# Nanobody substitutions against a PIN domain-containing protein

The site on this PIN domain-containing protein from Oxalobacteraceae posed a problem of mixed chemistry. Its helices and loops set hydrophobic side chains beside acidic and basic ones, so a binder had to cover a greasy surface while accommodating charges of both signs.

Target sequence: MSLVLFDSNILIDNLEGHAAAVIEIMHYRDAMISSITWVEIACKMDHAGVQRFKKFLADASIQVVHPDDDIMERAALIRGRSLKTPPKLPLLDCIIRATAEVHRRVVITRNPADFGGEGPMVRVPYEIVNGLAINIRPPAP

Starting nanobody (VHH) sequence: QLQLVESGGGLVQAGGSMRLSCAASRNVEYFTMGWHRQAPGKQRELVAKIAFDSTDYADSVKGRFTISRDNTKNTVYLQMNSLKVEDTAVYYCAASSFWTNDTYWGQGTQVTVSS

Backbone model:
């Protein structure tokens, strides 16, 4: 079982009731999200929603990880490379990707370009088109 | 696709009451749910919206209409009281995602208020 870090769109898909996201999230144990991802989601919630989100993360054993010096140094390298070789990666995505790299986590996302493209460390589990999950690729057993 | 199906419309006398329902095909807790209406020859207008427990109403319906939701049934309601002939319209349910702003529409239900 891979150790993973979820991008915001996977958690949002779960909150919006997409079965494919539920299956993906429930497959992994001891997953991570960046505190950047936490903010992206929570900023649209009321107080009760934030409390439910915290409980969901605890029940699913999803750890919220804050950037430290190692993460920020890695993020600077990722951002710097993207400035030299377009397209430029958004700074917040560089911090999220750096969190995954420092913690040796496979990024689970629907937007692989944000993380330097699909590959061994960037998994795309499904797509959403017109509100429907398609091209579902189940996680390895 | 998020599907929205309206029901409860029909013919009602002025001064009467009617309740519209909008059933969603999946969880809509983190959507702004709304009712819009379009009278013949007029543009579609917002009637009421709800996000969590926060509601907002068009001035023309304040005090007469109430929007509510039951997330266990993925359903939003519009209670319409003290109906006027001017309330005659096709009423549409709408859902807008909090994070993506994608908006989904029902096919509408006719409300006709006779004098």
């Amino acid at each position: 079982m891979s150790l993973v870090l979820f991008d915001s769109n996977i958690l949002i898909d779960n909150l919006e009731g997409h079965a494919a996201a539920v299956i993906e999230i429930m497959h992994y144990r001891d997953a991570m999200i960046s505190s950047i991802t936490w903010v992206e989601i929570a900023c649209k919630m009321d107080h009760a929603g934030v409390q439910r989100f915290k409980k969901f993360l605890a029940d699913a054993s999803i750890q919220v990880v804050h950037p430290d010096d190692d993460i920020m140094e890695r993020a600077a390298l990722i951002r710097g490379r993207s400035l030299k070789t377009p397209p430029k990666l958004p700074l917040l995505d560089c911090i999220i990707r750096a969190t995954a790299e420092v913690h040796r986590r496979v990024v689970i996302t629907r937007n692989p370009a944000d993380f330097g493209g699909e590959g061994p460390m960037v998994r795309v589990p499904y797509e959403i088109v017109n509100g429907l999950a398609i091209n579902i690729r189940p996680p390895a057993p | 696709q998020l599907q929205l199906v309206e029901s409860g419309g029909g013919l009602v006398q002025a001064g009467g009451s009617m309740r519209l329902s909008c059933a969603a095909s999946r969880n809509v807790e983190y959507f702004t749910m709304g009712w819009h209406r379009q009278a013949p020859g007029k543009q579609r207008e917002l009637v009421a919206k709800i996000a969590f427990d926060s509601t907002d109403y068009a001035d023309s319906v304040k005090g007469r209409f109430t929007i509510s939701r039951d997330n266990t049934k993925n359903t939003v309601y519009l209670q319409m009281n003290s109906l006027k002939v001017e309330d005659t319209a096709v009423y549409y349910c709408a859902a807008s995602s909090f994070w993506t702003n994608d908006t989904y529409w029902g096919q509408g239900t006719q409300v006709t208020v006779s004098s």

All structures and changes in binding came from computation, not experiment. Numbering is sequential along each chain and follows no antibody scheme.

## p.Arg26Glu

Arg26, in the binder's CDR1 loop, hydrogen-bonded to the backbone of target Glu16 and rested against His18. Glutamate greatly reduced predicted binding. The mutant could not be placed reliably, so repulsion from target Glu16 was only a possible explanation.

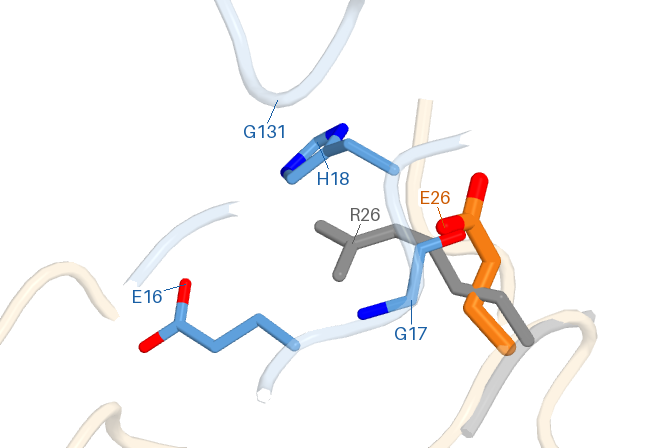
The p.Arg26Glu site, with the old side chain gray, the new one orange, and target Glu16, Gly17, His18 and Gly131 blue. Here and below, any dashes link polar atoms that lie close in one sampled model; only those that persist from model to model count as bonds in the text.

## p.Ala51Ser

Ala51 in CDR2 had no consistent target contact. With serine, the mutant came out far ahead in the prediction and became the best design so far. Ser51 only grazed target Asp46. Elsewhere, binder Arg26 gained a hydrogen bond to target His18, and binder Tyr30 to the backbone of target Arg52, while other contacts disappeared. The benefit may have been indirect, since serine's own contact did not explain it.

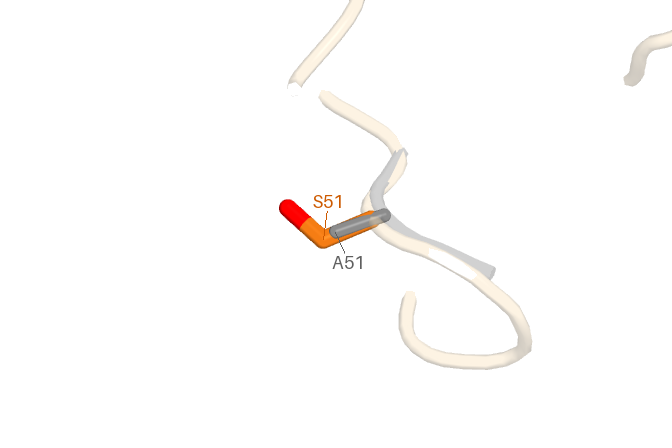
The p.Ala51Ser site, with the old binder laid onto the new pose.

## p.Phe52Leu

Phe52 in CDR2 lay against target Met45, Gly49 and Arg52. Leucine made a much poorer predicted binder. It touched target Asp46 instead, suggesting that a branched side chain could not span the surface covered by the ring.

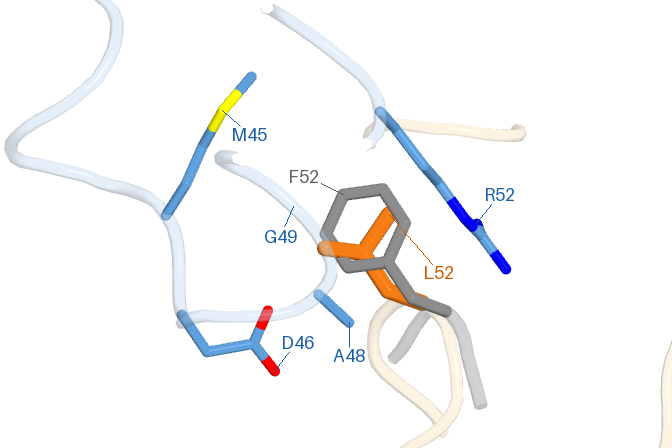
Substitution p.Phe52Leu beside target Met45, Asp46, Gly49 and Arg52.

## p.Asp53Tyr

Asp53 in CDR2 formed a salt bridge with target Arg52. Tyrosine was predicted to be very damaging. No dependable pose emerged, but removing the arginine's charge partner was a plausible cause.

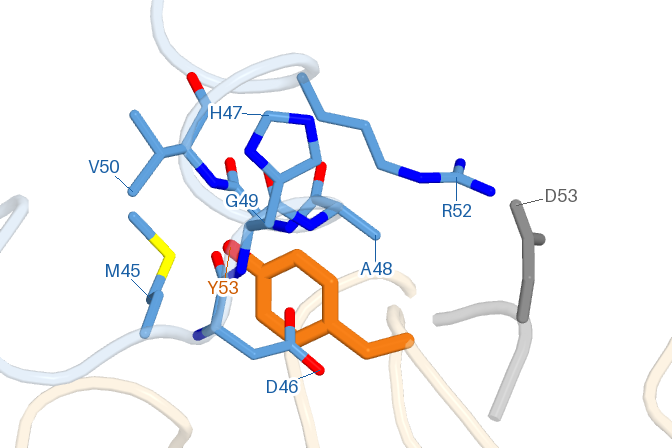
Mutant p.Asp53Tyr laid onto the earlier pose, near target Met45, Asp46 and Arg52.

## p.Asn27Leu

Asn27 in CDR1 lightly brushed target Glu16 and Gly17. The leucine mutant came out behind in the prediction. Leu27 settled against target Gly17, but binder Tyr30 and Phe52 lost contacts with target Arg52, which perhaps outweighed the local packing.

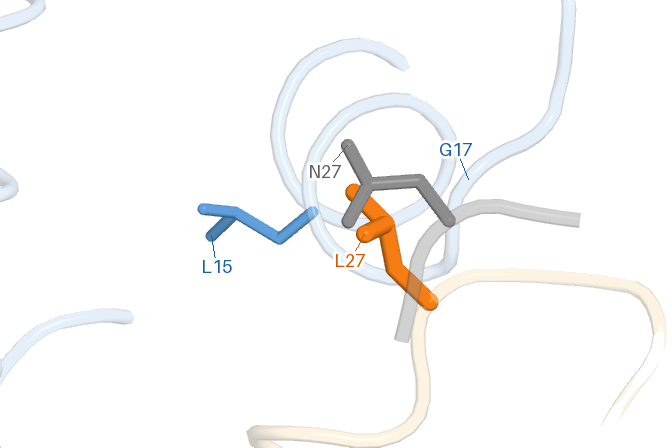
Substitution p.Asn27Leu beside target Leu15 and Gly17.

## p.Tyr30Phe

Tyr30 in CDR1 covered target Leu15 and Met45 and hydrogen-bonded to the Arg52 backbone. Phenylalanine improved predicted binding and was carried forward with Ser51. The ring kept both hydrophobic partners and now leaned on target Arg52, suggesting that the hydroxyl was dispensable.

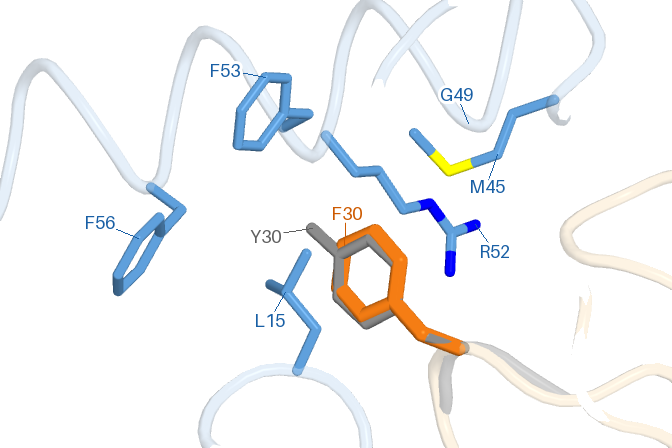
Substitution p.Tyr30Phe among target Leu15, Met45, Arg52 and Phe53.

## p.Phe98Arg

Phe98 in CDR3 sat against target Lys44 and Met45. Arginine was predicted to be advantageous and joined the best design so far. Arg98 retained only the contact with target Lys44, a residue of like charge, so the contacts did not account for the gain.

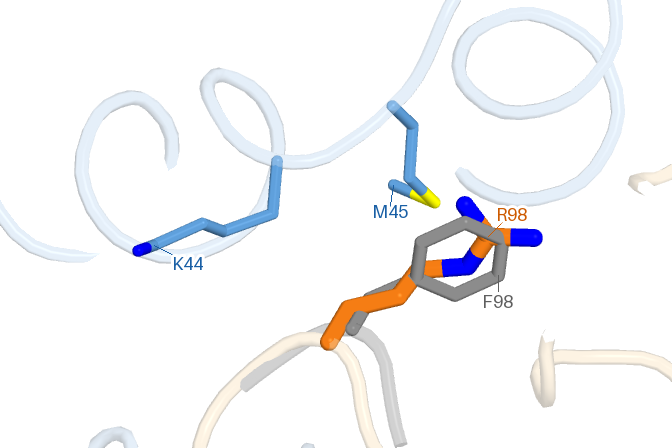
Substitution p.Phe98Arg beside target Lys44 and Met45.

## p.Phe30Val

Binder Phe30 spanned target Leu15, Met45 and Arg52. Predicted binding was sharply reduced with valine. Val30 touched target Leu15 and Glu16, and binder Asp53 lost its salt bridge. Valine was probably too short to reach across the patch.

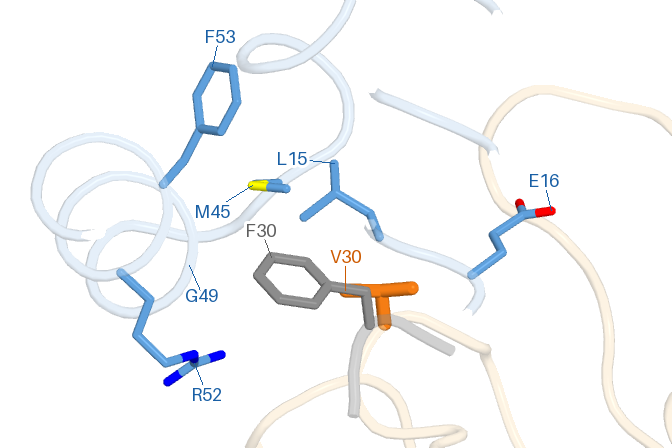
Substitution p.Phe30Val among target Leu15, Glu16, Met45 and Arg52.

## p.Asn27His

Binder Asn27, still just reaching target Glu16 and Gly17, was changed to histidine. Predicted binding was essentially unchanged, and asparagine stayed. His27 skimmed the same residues and target Leu15, consistent with a peripheral position that accepted another polar side chain.

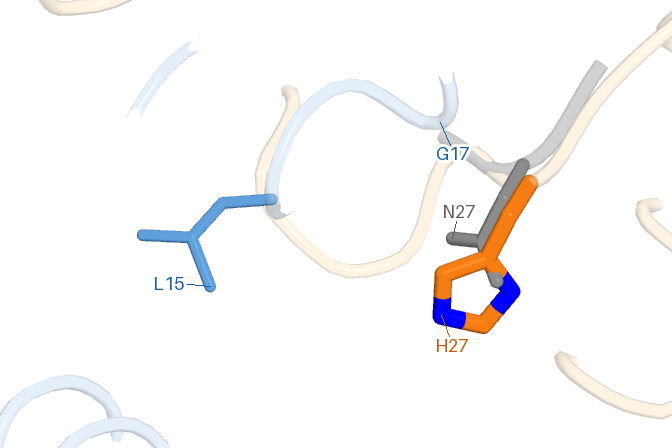
Substitution p.Asn27His near target Leu15 and Gly17.

## p.Asp53Trp

Tryptophan replaced binder Asp53, the salt-bridge partner of target Arg52. This mutant fell far behind in the prediction. Trp53 lay on target Met45 and Asp46, while binder Phe30 and Phe52 both left target Arg52. As with tyrosine, aromatic bulk apparently could not replace the charge pair.

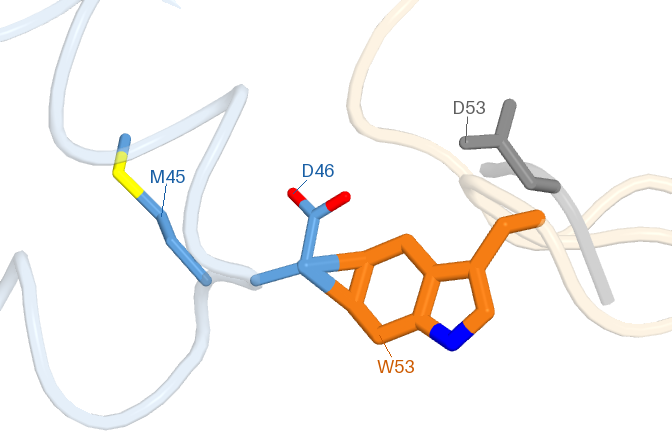
Substitution p.Asp53Trp near target Met45 and Asp46, with the old binder laid onto the new pose.

## p.Trp99Ser

Trp99 in CDR3 nestled among target Ile12, Leu15, Glu16, Ile41, Lys44 and Met45, hydrogen-bonding to the Ile41 backbone. Serine was predicted to be severely harmful. The binder shifted, with Ser99 touching target Asn9 and Ile12 and hydrogen-bonding to Asp13 and Arg110. The large indole had probably anchored the earlier pose.

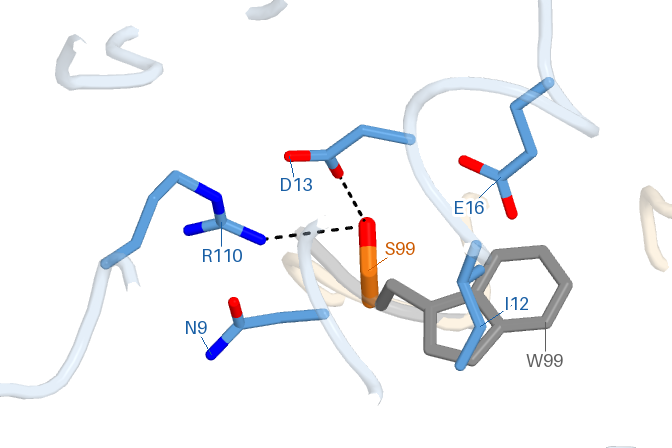
Substitution p.Trp99Ser near target Asn9, Ile12, Asp13 and Arg110, with the old binder laid onto the new pose.

## p.Ser97His

Ser97 in CDR3 hydrogen-bonded to target Glu16. Histidine gave a far poorer predicted binder. It kept that bond and pressed against the glutamate, while binder Arg26 exchanged its hydrogen bonds to target His18 and the Glu16 backbone for a salt bridge with Glu16. The extra bulk may have disturbed this polar network.

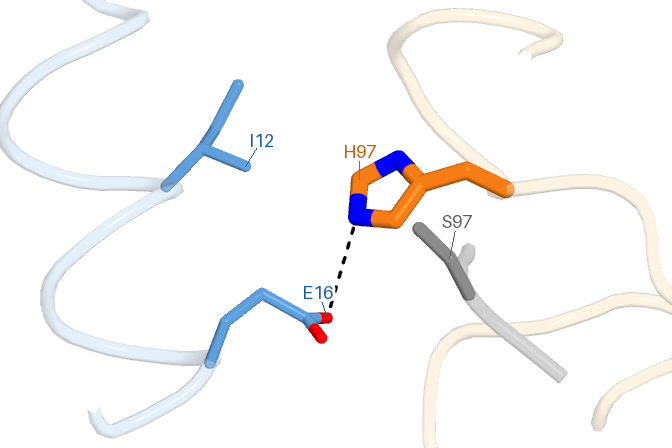
Substitution p.Ser97His beside target Ile12 and Glu16.

## p.Phe30Tyr

Binder Phe30, lying on target Leu15, Met45 and Arg52, was returned to tyrosine, now with binder Arg98 present. The substitution was predicted to be harmless, with no clear gain, and phenylalanine stayed. Tyr30 covered target Leu15 and Met45 and hydrogen-bonded to the backbones of Arg52 and Phe53. Phenylalanine's earlier advantage may therefore have been modest or dependent on context.

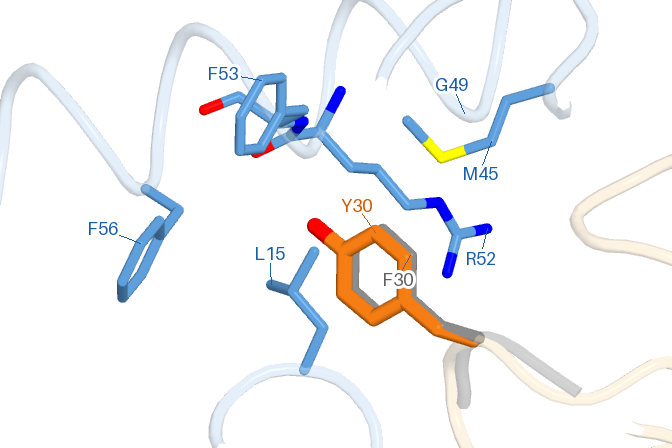
Substitution p.Phe30Tyr among target Leu15, Met45, Arg52 and Phe53.

## p.Phe52Val

Valine replaced binder Phe52, which contacted target Met45, Gly49 and Arg52. Predicted binding was greatly reduced. Val52 met target Ala48, Gly49 and Arg52 but, like leucine, missed Met45, suggesting that reaching the methionine mattered.

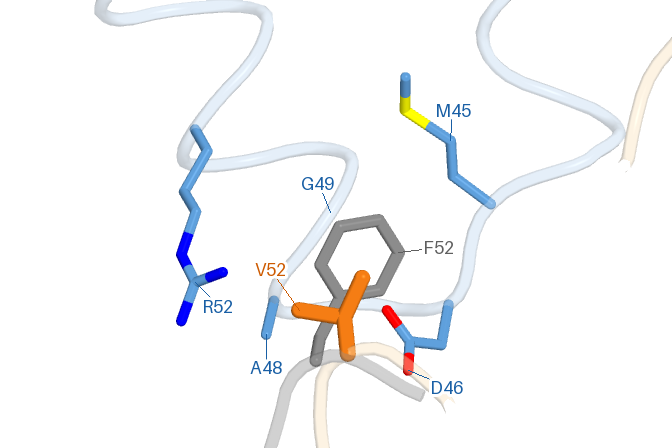
Substitution p.Phe52Val beside target Met45, Ala48, Gly49 and Arg52.

## p.Arg98Met

Binder Arg98 rested on target Lys44. The methionine mutant was a poorer predicted binder. Met98 made a backbone hydrogen bond to that lysine, but binder Asp53 lost its salt bridge, and framework Gln1 its backbone bond to target Gly131. Arginine may have helped through the overall seating of the binder.

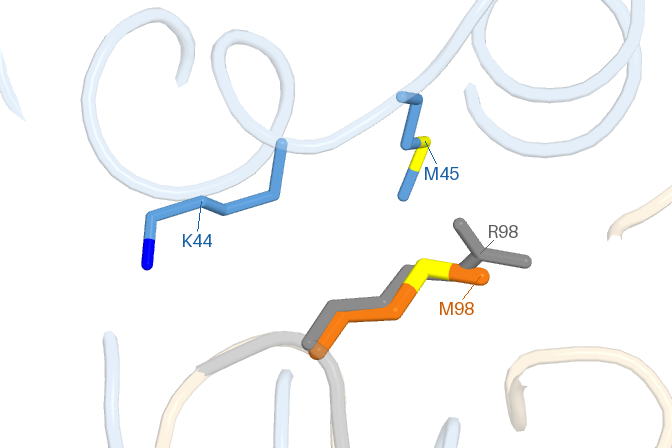
Substitution p.Arg98Met near target Lys44 and Met45.

## p.Phe52Glu

Glutamate took the place of binder Phe52 over target Met45, Gly49 and Arg52. It was predicted to be highly damaging. Glu52 touched target Gly49 and Asp46 without pairing with Arg52, probably adding repulsion between acids to the loss of hydrophobic cover.

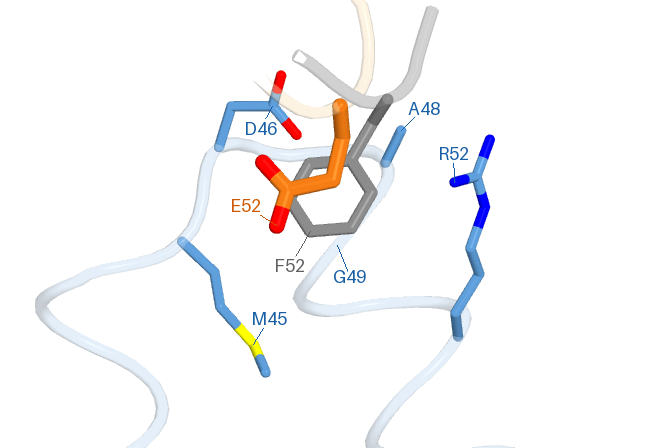
Substitution p.Phe52Glu beside target Met45, Asp46, Gly49 and Arg52.

## p.Phe30Leu

Binder Phe30, bridging target Leu15, Met45 and Arg52, became leucine. The prediction put this mutant far behind. Leu30 reached only target Leu15. Together with the valine result, this suggested that hydrophobicity without a broad ring was insufficient.

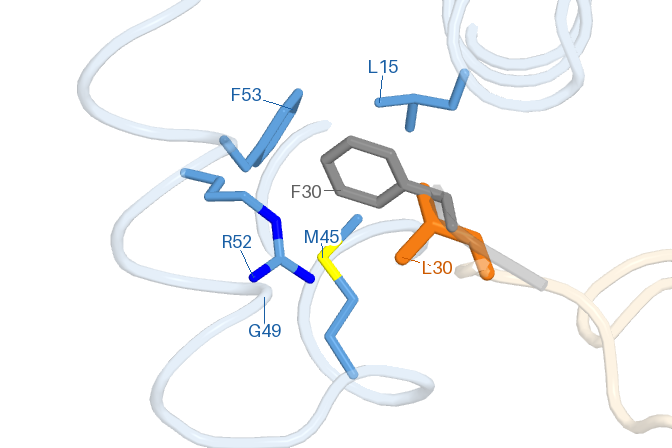
Substitution p.Phe30Leu among target Leu15, Met45 and Arg52.

## p.Phe52Gly

Glycine removed the binder's Phe52 side chain from target Met45, Gly49 and Arg52. A large reduction in predicted binding followed. Gly52 scarcely reached target Asp46, and binder Phe30 and Asp53 lost their contacts with target Arg52. Lost packing and a more flexible loop may both have contributed.

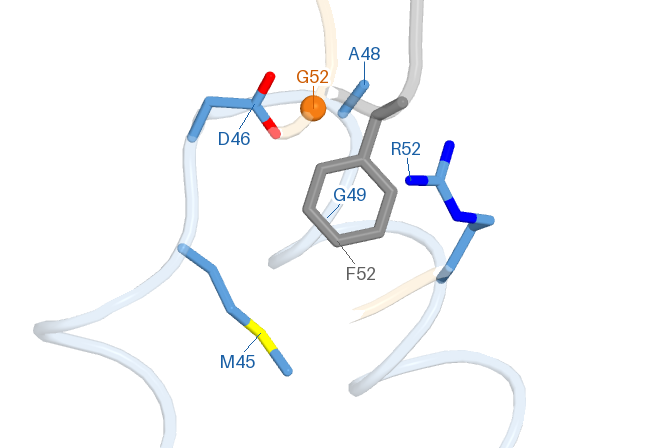
Substitution p.Phe52Gly near target Met45, Asp46, Gly49 and Arg52.

## The design with p.Tyr30Phe, p.Ala51Ser and p.Phe98Arg

The best design overall carried these three substitutions. It was a far better predicted binder than the start, with a confidently modelled interface.

Final sequence: QLQLVESGGGLVQAGGSMRLSCAASRNVEFFTMGWHRQAPGKQRELVAKISFDSTDYADSVKGRFTISRDNTKNTVYLQMNSLKVEDTAVYYCAASSRWTNDTYWGQGTQVTVSS

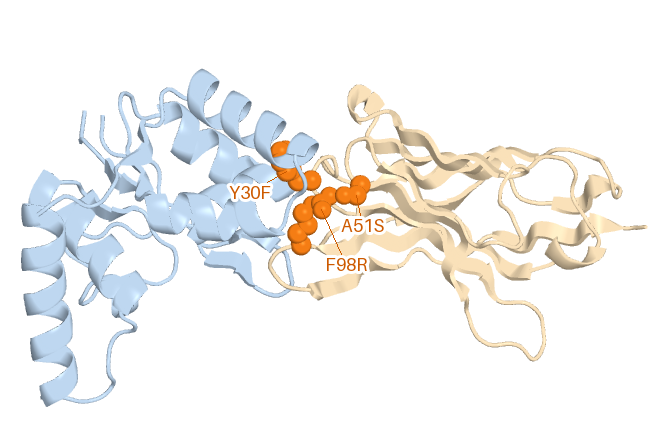
The whole complex, with the target pale blue, the binder pale orange, and binder Phe30, Ser51 and Arg98 as orange spheres.

The predictions favored aromatic cover around target Leu15 and Met45, supplied by binder Trp99, Phe52, and phenylalanine or tyrosine at position 30. Every smaller or nonaromatic replacement tried at these positions was predicted to be very harmful.

Around that core, they favored specific polar partners: binder Arg26 and the small Ser97 at target Glu16, and binder Asp53 at target Arg52, which also paired with the untested binder Glu29. Serine at binder position 51 and arginine at 98 were preferred for less evident reasons, while position 27 tolerated histidine better than leucine.

The predictions argued against acids at binder positions 26 and 52, and against bulky rings at 53 and 97. They also gave reason to check any new local contact against what was lost elsewhere, especially around target Arg52.